The target is a type II toxin-antitoxin system PemK/MazF family toxin from Alphaproteobacteria.

Target sequence: MVKRGTIVLMVASRAYNKVRPAVVIQSDASTDHFDSLTLCLVTSEPSEGSALRVPIEPTTRNGLKRKSWVQTEKIVTIPQLETRRVIGEVEPNQMREIDIALATHLNLYALAPSQE

Starting minibinder sequence: QKKYDKFELLDLGFLAYITFGLGDPKESYNHMKKIGKENDKSFDKNSDAYKIYEEFKKSKGDPKKAIEEMKEKLKALGKKNPELEKLFEDQ

Backbone model:
């Protein structure tokens, strides 16, 4: 079942005919209402030290082949029909790390109550 | 030479990802079984991807043999179809 934190394969580029993993980042309520999914891309290219890229080790649960990074700066929306190949899901603590990076990238901390 | 649409490329790419990429054939077999129910629903029954997947599902043998047979069928398609060869990169 596709939910927030699910890892799917997507066709990354028709010119290259590649599949790439991506993490579902939209709310489950949005999934129920829309025919699209909003994702963060995942790369195996090393991204050590990047605050916006969350490292994730391959596990049976997440279905990744090798050490990877969730690129919270690379957000895409594609039709739900194109997300039908599930390979796994992130751990809850990894989803929290992704949330923190997204909030940083998208300036969502500006929504915090004002402090005097 | 067959031309595949984006959806069959996704399906074939998925099969290759699971069988070529996880290192251990037993792990590939177990992963495929774990996620198979969700993935079963969306195959086009007339596709080459489904034919390969169905033969895997009907396998009653050793997990290593089932995975190796899937690899062989995918490689055979790749040799006949240049766009599939690109899809089956060893990422």
């Amino acid at each position: 079942m596709v939910k927030r934190g699910t890892i799917v394969l997507m066709v990354a580029s028709r010119a290259y005919n590649k599949v790439r993993p991506a993490v579902v980042i939209q709310s489950d309520a949005s999934t129920d209402h829309f025919d699209s999914l909003t994702l963060c891309l995942v790369t195996s290219e090393p991204s050590e030290g990047s605050a916006l890229r969350v490292p994730i080790e391959p596990t049976t649960r997440n279905g990744l082949k090798r050490k990877s990074w969730v690129q919270t700066e690379k957000i895409v929306t594609i039709p739900q029909l194109e997300t039908r190949r599930v390979i796994g899901e992130v751990e809850p603590n990894q989803m929290r790390e992704i949330d923190i990076a997204l909030a940083t990238h998208l300036n969502l901390y500006a929504l915090a109550p004002s402090q005097e | 030479q067959k031309k595949y649409d984006k959806f069959e490329l996704l399906d074939l790419g998925f099969l290759a990802y699971i069988t070529f990429g996880l290192g251990d054939p037993k792990e590939s077999y177990n992963h495929m079984k774990k996620i198979g129910k969700e993935n079963d629903k969306s195959f086009d029954k007339n596709s080459d991807a489904y034919k390969i997947y169905e033969e895997f599902k009907k396998s009653k043998g050793d997990p290593k043999k089932a995975i190796e047979e899937m690899k062989e069928k995918l490689k055979a398609l790749g040799k006949k179809n240049p766009e599939l060869e690109k899809l089956f990169e060893d990422q």

Every structure and every change in binding described here is a computer prediction, not an experimental observation.

Q: Is valine in place of the binder's Leu9 bad news for predicted binding?

A: No, it is good news: predicted binding rises. Leu9, in the first helix, only grazes the target's Asn17 and Val19, whereas valine rests against the target's Tyr16. The binder's Lys6 also reaches Tyr16, and its Lys86 and Leu87 gain contacts with Asn17, although its Asn39 loses a hydrogen bond to the target's Arg85. The shorter side chain may let this target loop settle closer. This design becomes the running best.

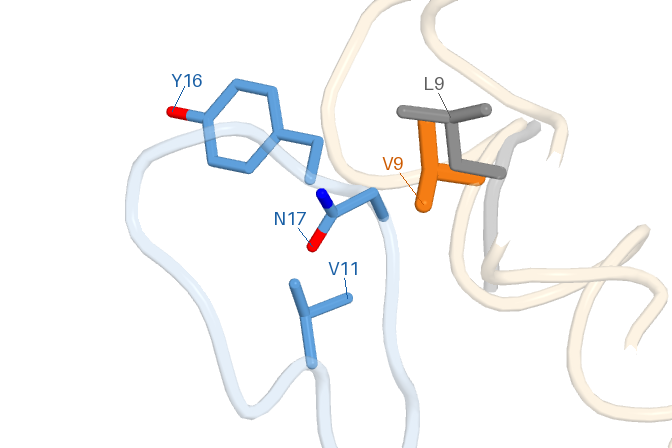
Valine in place of Leu9 near the target's Val11, Tyr16 and Asn17, with the old side chain gray, the new one orange and target residues blue. In every panel, a dashed line is a polar contact in that particular model; only those that persist from model to model count as bonds in the text.

Q: How would proline in place of Leu22, isoleucine in place of Glu38 and alanine in place of Gly78 change the binder's engagement with the target?

A: They strengthen predicted engagement. In the running best, the loop residue Leu22 has no lasting target contact, but proline lies against the target's Lys65 and Arg66. In the second helix, Glu38 only brushes the target's Val86, while isoleucine gives it a nonpolar partner. Position 78, in the fourth helix, makes no steady contact either way. The binder's Tyr17 also gains contact with the target's Pro21. A stiffer loop and better nonpolar packing could both help, but the credit cannot be divided. This design is the new running best, carrying all three mutations along with Val9.

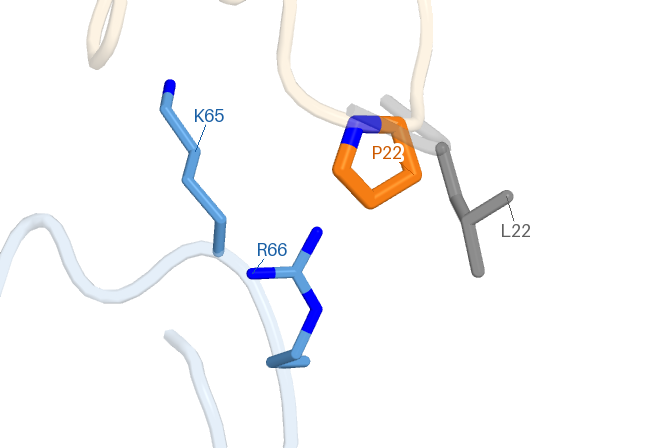
Proline in place of Leu22, with the target's Lys65 and Arg66.

Q: Verdict on tyrosine in place of Leu10?

A: Highly detrimental, by prediction. Leu10, in the first helix, nestles among the target's Leu9, Met10, Val11, Glu82, Arg84 and Arg85. With tyrosine, the binder can no longer be placed reliably on the target. A large ring with a polar tip probably does not fit so enclosed a site. Leucine stays.

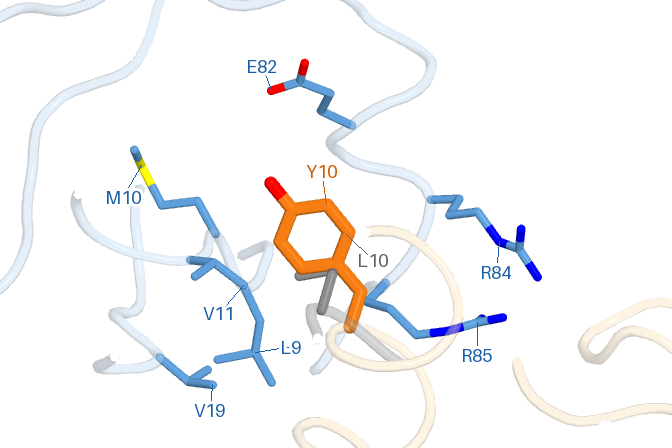
Tyrosine in place of Leu10, with the target's Leu9, Met10, Val11, Val19, Glu82, Arg84 and Arg85.

Q: Does glutamine in place of Asp11 affect how the binder binds the target?

A: It seems to: predicted binding weakens sharply. From the first helix, Asp11 forms salt bridges with the target's Arg84 and Arg85. The glutamine design yields no trustworthy arrangement of the complex. Glutamine can form hydrogen bonds, but it lacks the negative charge that these neighboring arginines likely need. The running best is unchanged.

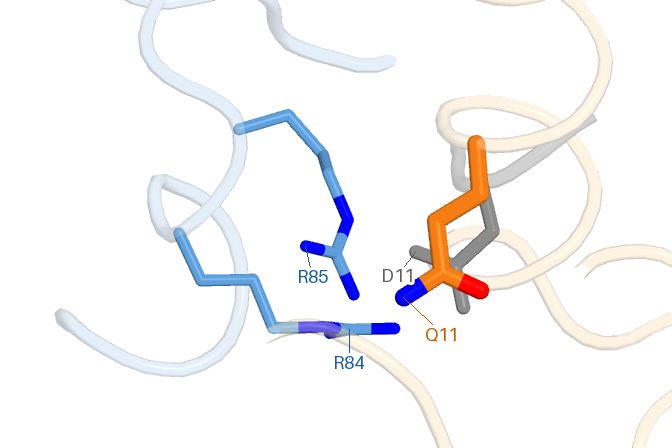
Glutamine in place of Asp11, overlaid on the earlier design's pose, with the target's Arg84 and Arg85.

Q: Is predicted binding worse or better with arginine in place of Phe43?

A: Much worse. Phe43 sits in a binder loop and leans on the target's Arg85, and with arginine the binder's position becomes uncertain. An aromatic ring is a good neighbor for an arginine, whereas another positive charge plausibly repels both Arg85 and Arg84. The mutation is dropped.

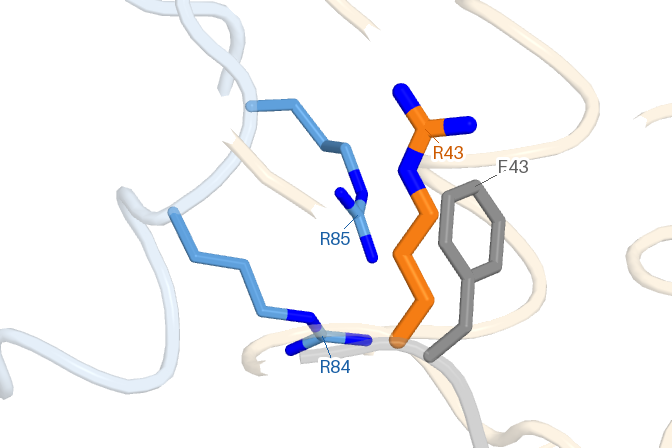
Arginine in place of Phe43, overlaid on the earlier design's pose, with the target's Arg84 and Arg85.

Q: Hypothetically, would serine in place of Asp11 make this binder worse or better at binding the target?

A: Far worse, in the prediction. No dependable complex emerges once the aspartate that pairs with the target's Arg84 and Arg85 is gone. Serine is small and glutamine is longer, yet both fare badly, which points to the missing charge as the shared cause. Asp11 is kept.

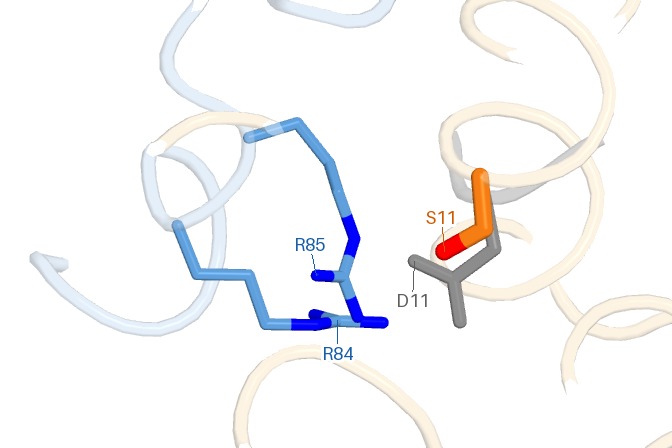
Serine in place of Asp11, overlaid on the earlier design's pose, with the target's Arg84 and Arg85.

Q: Is tyrosine in place of Phe7 bad news for predicted binding?

A: Yes, predicted binding suffers badly. Phe7, in the first helix, lies against the target's Leu81, Glu82 and Arg84, with a backbone hydrogen bond to Arg84. Tyrosine keeps that bond and touches Leu81 and Glu82, but no longer rests on Arg84.

Distant contacts shift too. The binder's Tyr17 moves its hydrogen bond from the backbone of the target's Lys65 to that of Gly63. The binder's His31 trades the target's Gly63 for Thr60, and its Ile35 leaves the target's Ile87. The added hydroxyl may nudge the whole binder out of position, so the running best keeps phenylalanine.

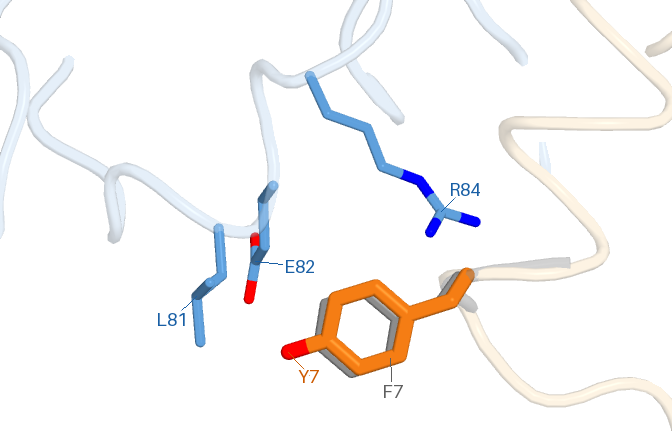
Tyrosine in place of Phe7, with the target's Leu81, Glu82 and Arg84.

Q: How would valine in place of Ile38, valine in place of Asn39 and glutamate in place of Leu87 change engagement with the target?

A: They greatly weaken predicted engagement. In the running best, Ile38 touches the target's Val86, while Asn39 lies against Arg85 and hydrogen-bonds to it and to the backbone of Val86. Leu87, in the fifth helix, covers the target's Asn17, Lys18 and Val19. The mutated binder finds no convincing placement. Valine lacks asparagine's hydrogen-bonding side chain and glutamate puts charge where leucine was, but no single culprit can be named. None is carried forward.

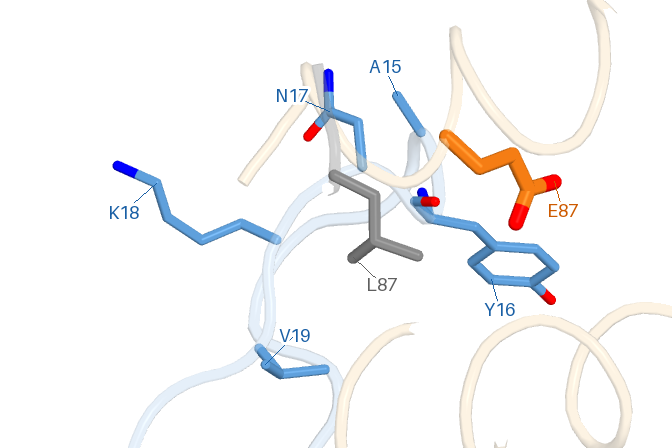
Glutamate in place of Leu87, overlaid on the earlier design's pose, with the target's Ala15, Tyr16, Asn17, Lys18 and Val19.

Q: Verdict on methionine in place of Lys6?

A: Detrimental in the prediction. Lys6, in the first helix, runs along the target's Val11, Tyr16 and Glu82 and forms a salt bridge with Glu82. Methionine still touches Val11 and Glu82, but loses the salt bridge and the Tyr16 contact. It appears to mimic lysine's nonpolar stem without replacing the charged tip. Lysine remains.

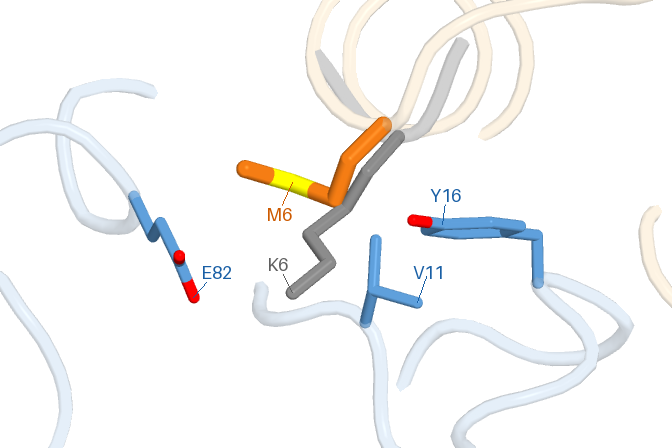
Methionine in place of Lys6, with the target's Val11, Tyr16 and Glu82.

Q: Do leucine in place of Phe7, glycine in place of Val9 and phenylalanine in place of Ile18 affect how the binder binds?

A: They seem to: predicted binding falls steeply. All three are in the first helix. Before the mutations, Phe7 meets the target's Leu81, Glu82 and Arg84, Val9 meets Tyr16, and Ile18 only skims Lys65 and Ile87. Afterward, the complex cannot be modelled with confidence. Losing the ring, loosening the helix with glycine or adding bulk at position 18 could each contribute. The running best stands.

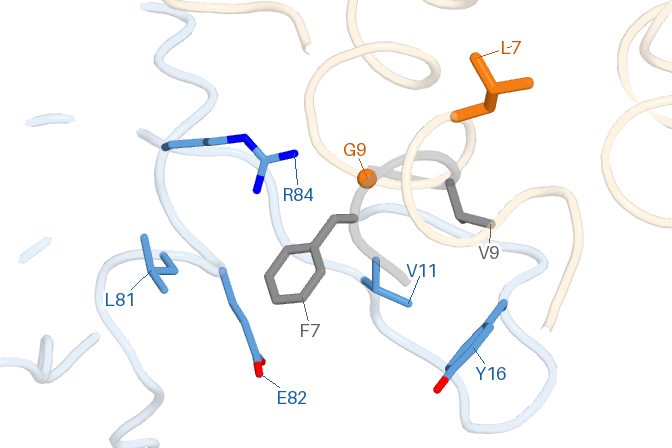
Glycine in place of Val9 and leucine in place of Phe7, overlaid on the earlier design's pose, with the target's Val11, Tyr16, Leu81, Glu82 and Arg84.

Q: Is predicted binding worse or better with valine in place of Phe14, threonine in place of Ile35 and valine in place of Ile38?

A: Worse, by a wide margin. Phe14, in the first helix, sits against the target's Leu9, Arg85 and Ile87. From the second helix, Ile35 touches the target's Ile87 and Ile38 touches Val86. The new design has no reliable docking position. Each mutation shrinks a side chain, so together they probably leave this largely nonpolar patch poorly covered. All three are discarded.

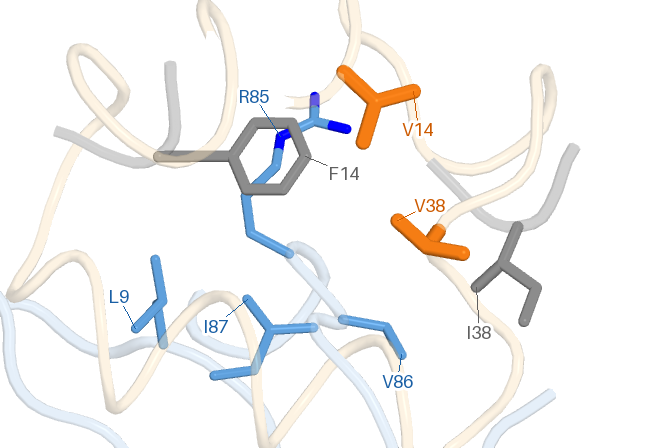
Valine in place of both Phe14 and Ile38, overlaid on the earlier design's pose, with the target's Leu9, Arg85, Val86 and Ile87.

Q: Hypothetically, would isoleucine in place of Leu10 make this binder worse or better at binding?

A: Much worse, as modelled. Leucine fits between the target's Leu9 to Val11 strand and its Glu82, Arg84 and Arg85, but isoleucine leaves the binder without a credible placement. The two are equal in size, with isoleucine branching closer to the backbone. Taken with the tyrosine result, this suggests that the site selects for leucine's particular shape. Leu10 is retained.

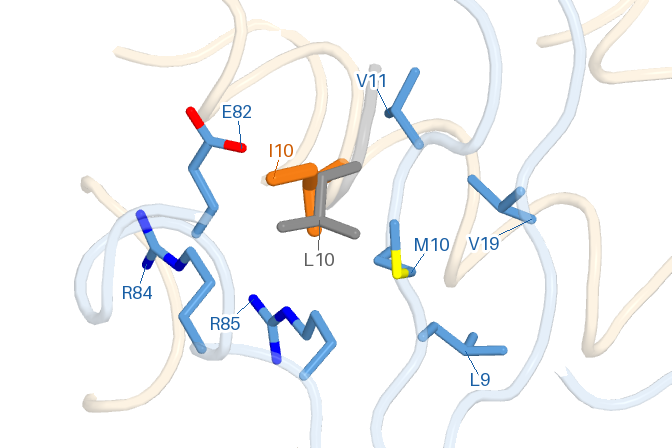
Isoleucine in place of Leu10, with the target's Leu9, Met10, Val11, Val19, Glu82, Arg84 and Arg85.

Q: Are leucine in place of Phe43, phenylalanine in place of Leu87 and tryptophan in place of Asp90 bad news for predicted binding?

A: Yes, it suffers heavily. Leucine at position 43 still touches the target's Arg85. Phenylalanine at position 87 keeps the target's Asn17 but lets go of Lys18 and Val19. Also in the fifth helix, tryptophan reaches Val19 but gives up Asp90's salt bridge with Lys18. A looser hold on this target loop is a plausible cause, though the mutations cannot be judged separately. The running best takes none of them.

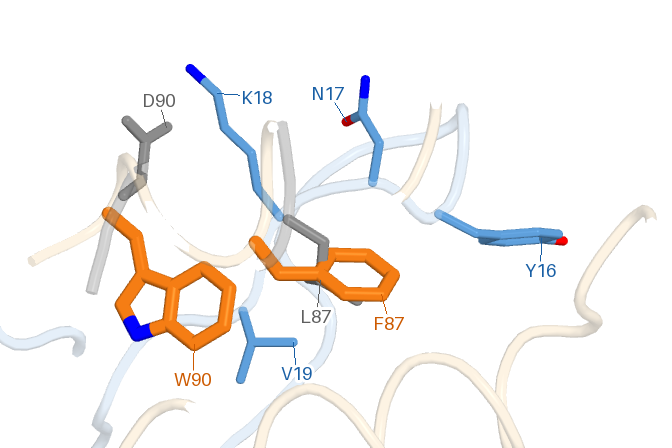
Phenylalanine in place of Leu87 and tryptophan in place of Asp90, with the target's Tyr16, Asn17, Lys18 and Val19.

Q: How would tyrosine in place of Leu10, methionine in place of Phe14 and leucine in place of Phe43 change engagement with the target?

A: They severely weaken predicted engagement. All three original residues touch the target's Arg85, and Leu10 and Phe14 also share the target's Leu9. With the replacements, no well-defined complex appears. Tyrosine at position 10 does comparable harm alone, so this design says little about the other two mutations. It is set aside.

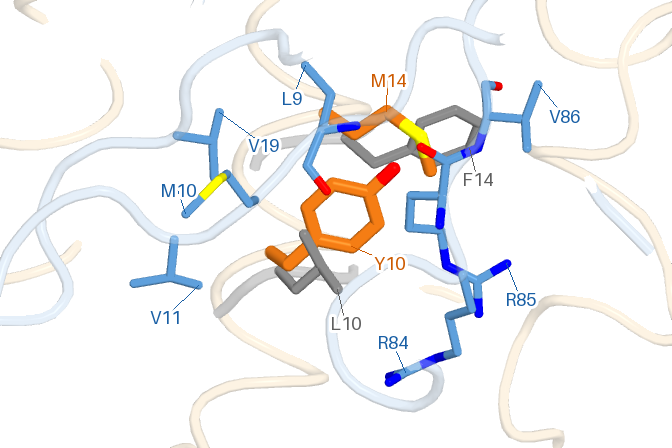
Tyrosine in place of Leu10 and methionine in place of Phe14, overlaid on the earlier design's pose, with the target's Leu9, Met10, Val11, Val19, Arg84, Arg85 and Val86.

Q: Verdict on tyrosine in place of Phe14?

A: Strongly detrimental to predicted binding. Phe14 lies among the target's Leu9, Arg85 and Ile87, and adding just a hydroxyl makes the binder's placement unreliable. That polar group may lack room or a hydrogen-bond partner here. Since the designs with valine or methionine at this position also fare badly, albeit with other mutations, a snug nonpolar ring looks the best fit. Phe14 stays.

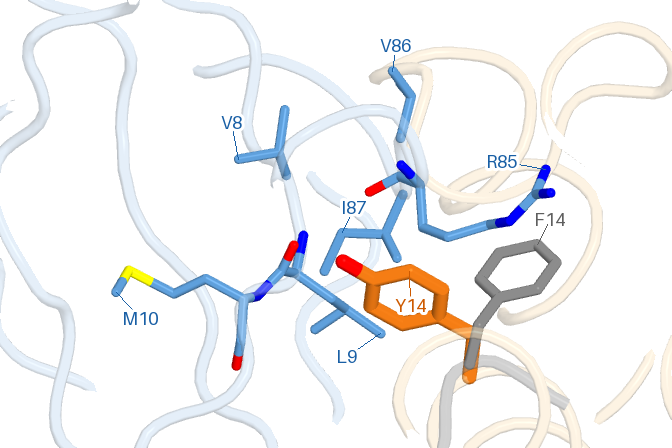
Tyrosine in place of Phe14, overlaid on the earlier design's pose, with the target's Val8, Leu9, Met10, Arg85, Val86 and Ile87.

Q: Does arginine in place of Leu87 affect how the binder binds the target?

A: It seems to: predicted binding drops a long way. Leucine spans the target's Asn17, Lys18 and Val19, but arginine reaches only Asn17. The binder's Lys6 and Val9 also lose the target's Tyr16, and its His31 leaves Gly63. New hydrogen bonds from the binder's Tyr17 and Phe20 to the target's Lys65, and from His31 to Thr60, evidently do not compensate. Arginine may be repelled by Lys18, but the poor designs with glutamate and phenylalanine here are consistent with a broader need for a medium-sized nonpolar side chain. The mutation is not kept.

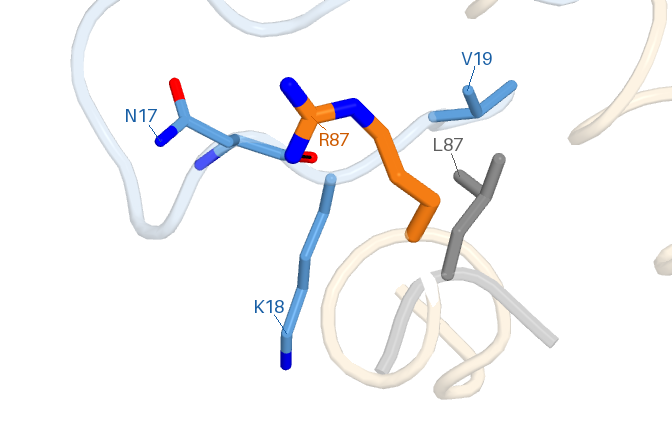
Arginine in place of Leu87, with the target's Asn17, Lys18 and Val19.

The best design overall is the second, with valine in place of Leu9, proline in place of Leu22, isoleucine in place of Glu38 and alanine in place of Gly78. It is predicted to bind far better than the starting design, and its interface is modelled with confidence.

Final sequence: QKKYDKFEVLDLGFLAYITFGPGDPKESYNHMKKIGKINDKSFDKNSDAYKIYEEFKKSKGDPKKAIEEMKEKLKALAKKNPELEKLFEDQ

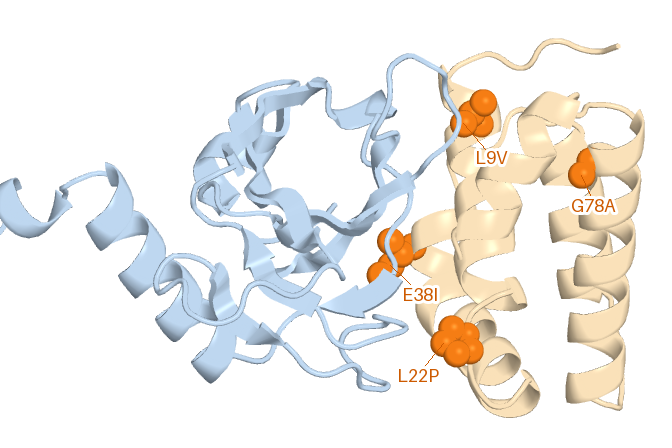
The whole final complex, with the target pale blue, the binder pale orange and side chains that differ from the start shown as orange spheres.

The predictions favor a binder whose first helix fits this target closely. That means leucine at position 10 against the target's Leu9 to Val11 strand, phenylalanine at 7 beside Leu81, and phenylalanine at 14 against Leu9 and Ile87. They also favor matched charges, with the binder's Asp11 facing the target's Arg84 and Arg85 and its Lys6 facing Glu82.

Around that core, they favor nonpolar binder residues: Val9 on the target's Tyr16, Phe43 on Arg85 and Leu87 along Asn17 to Val19. The binder's Pro22, Ile38 and Ala78 are supported only as a group, and its Ile35, Asn39 and Asp90 make plausible contacts that are never tested alone.

The predictions argue against adding hydroxyls to the binder's Phe7 or Phe14, reshaping Leu10, neutralizing Lys6 or Asp11, or placing arginine at 43 or 87 beside the target's own positive residues. The modelled gains come from changing residues that make little contact, while leaving the well-seated ones alone.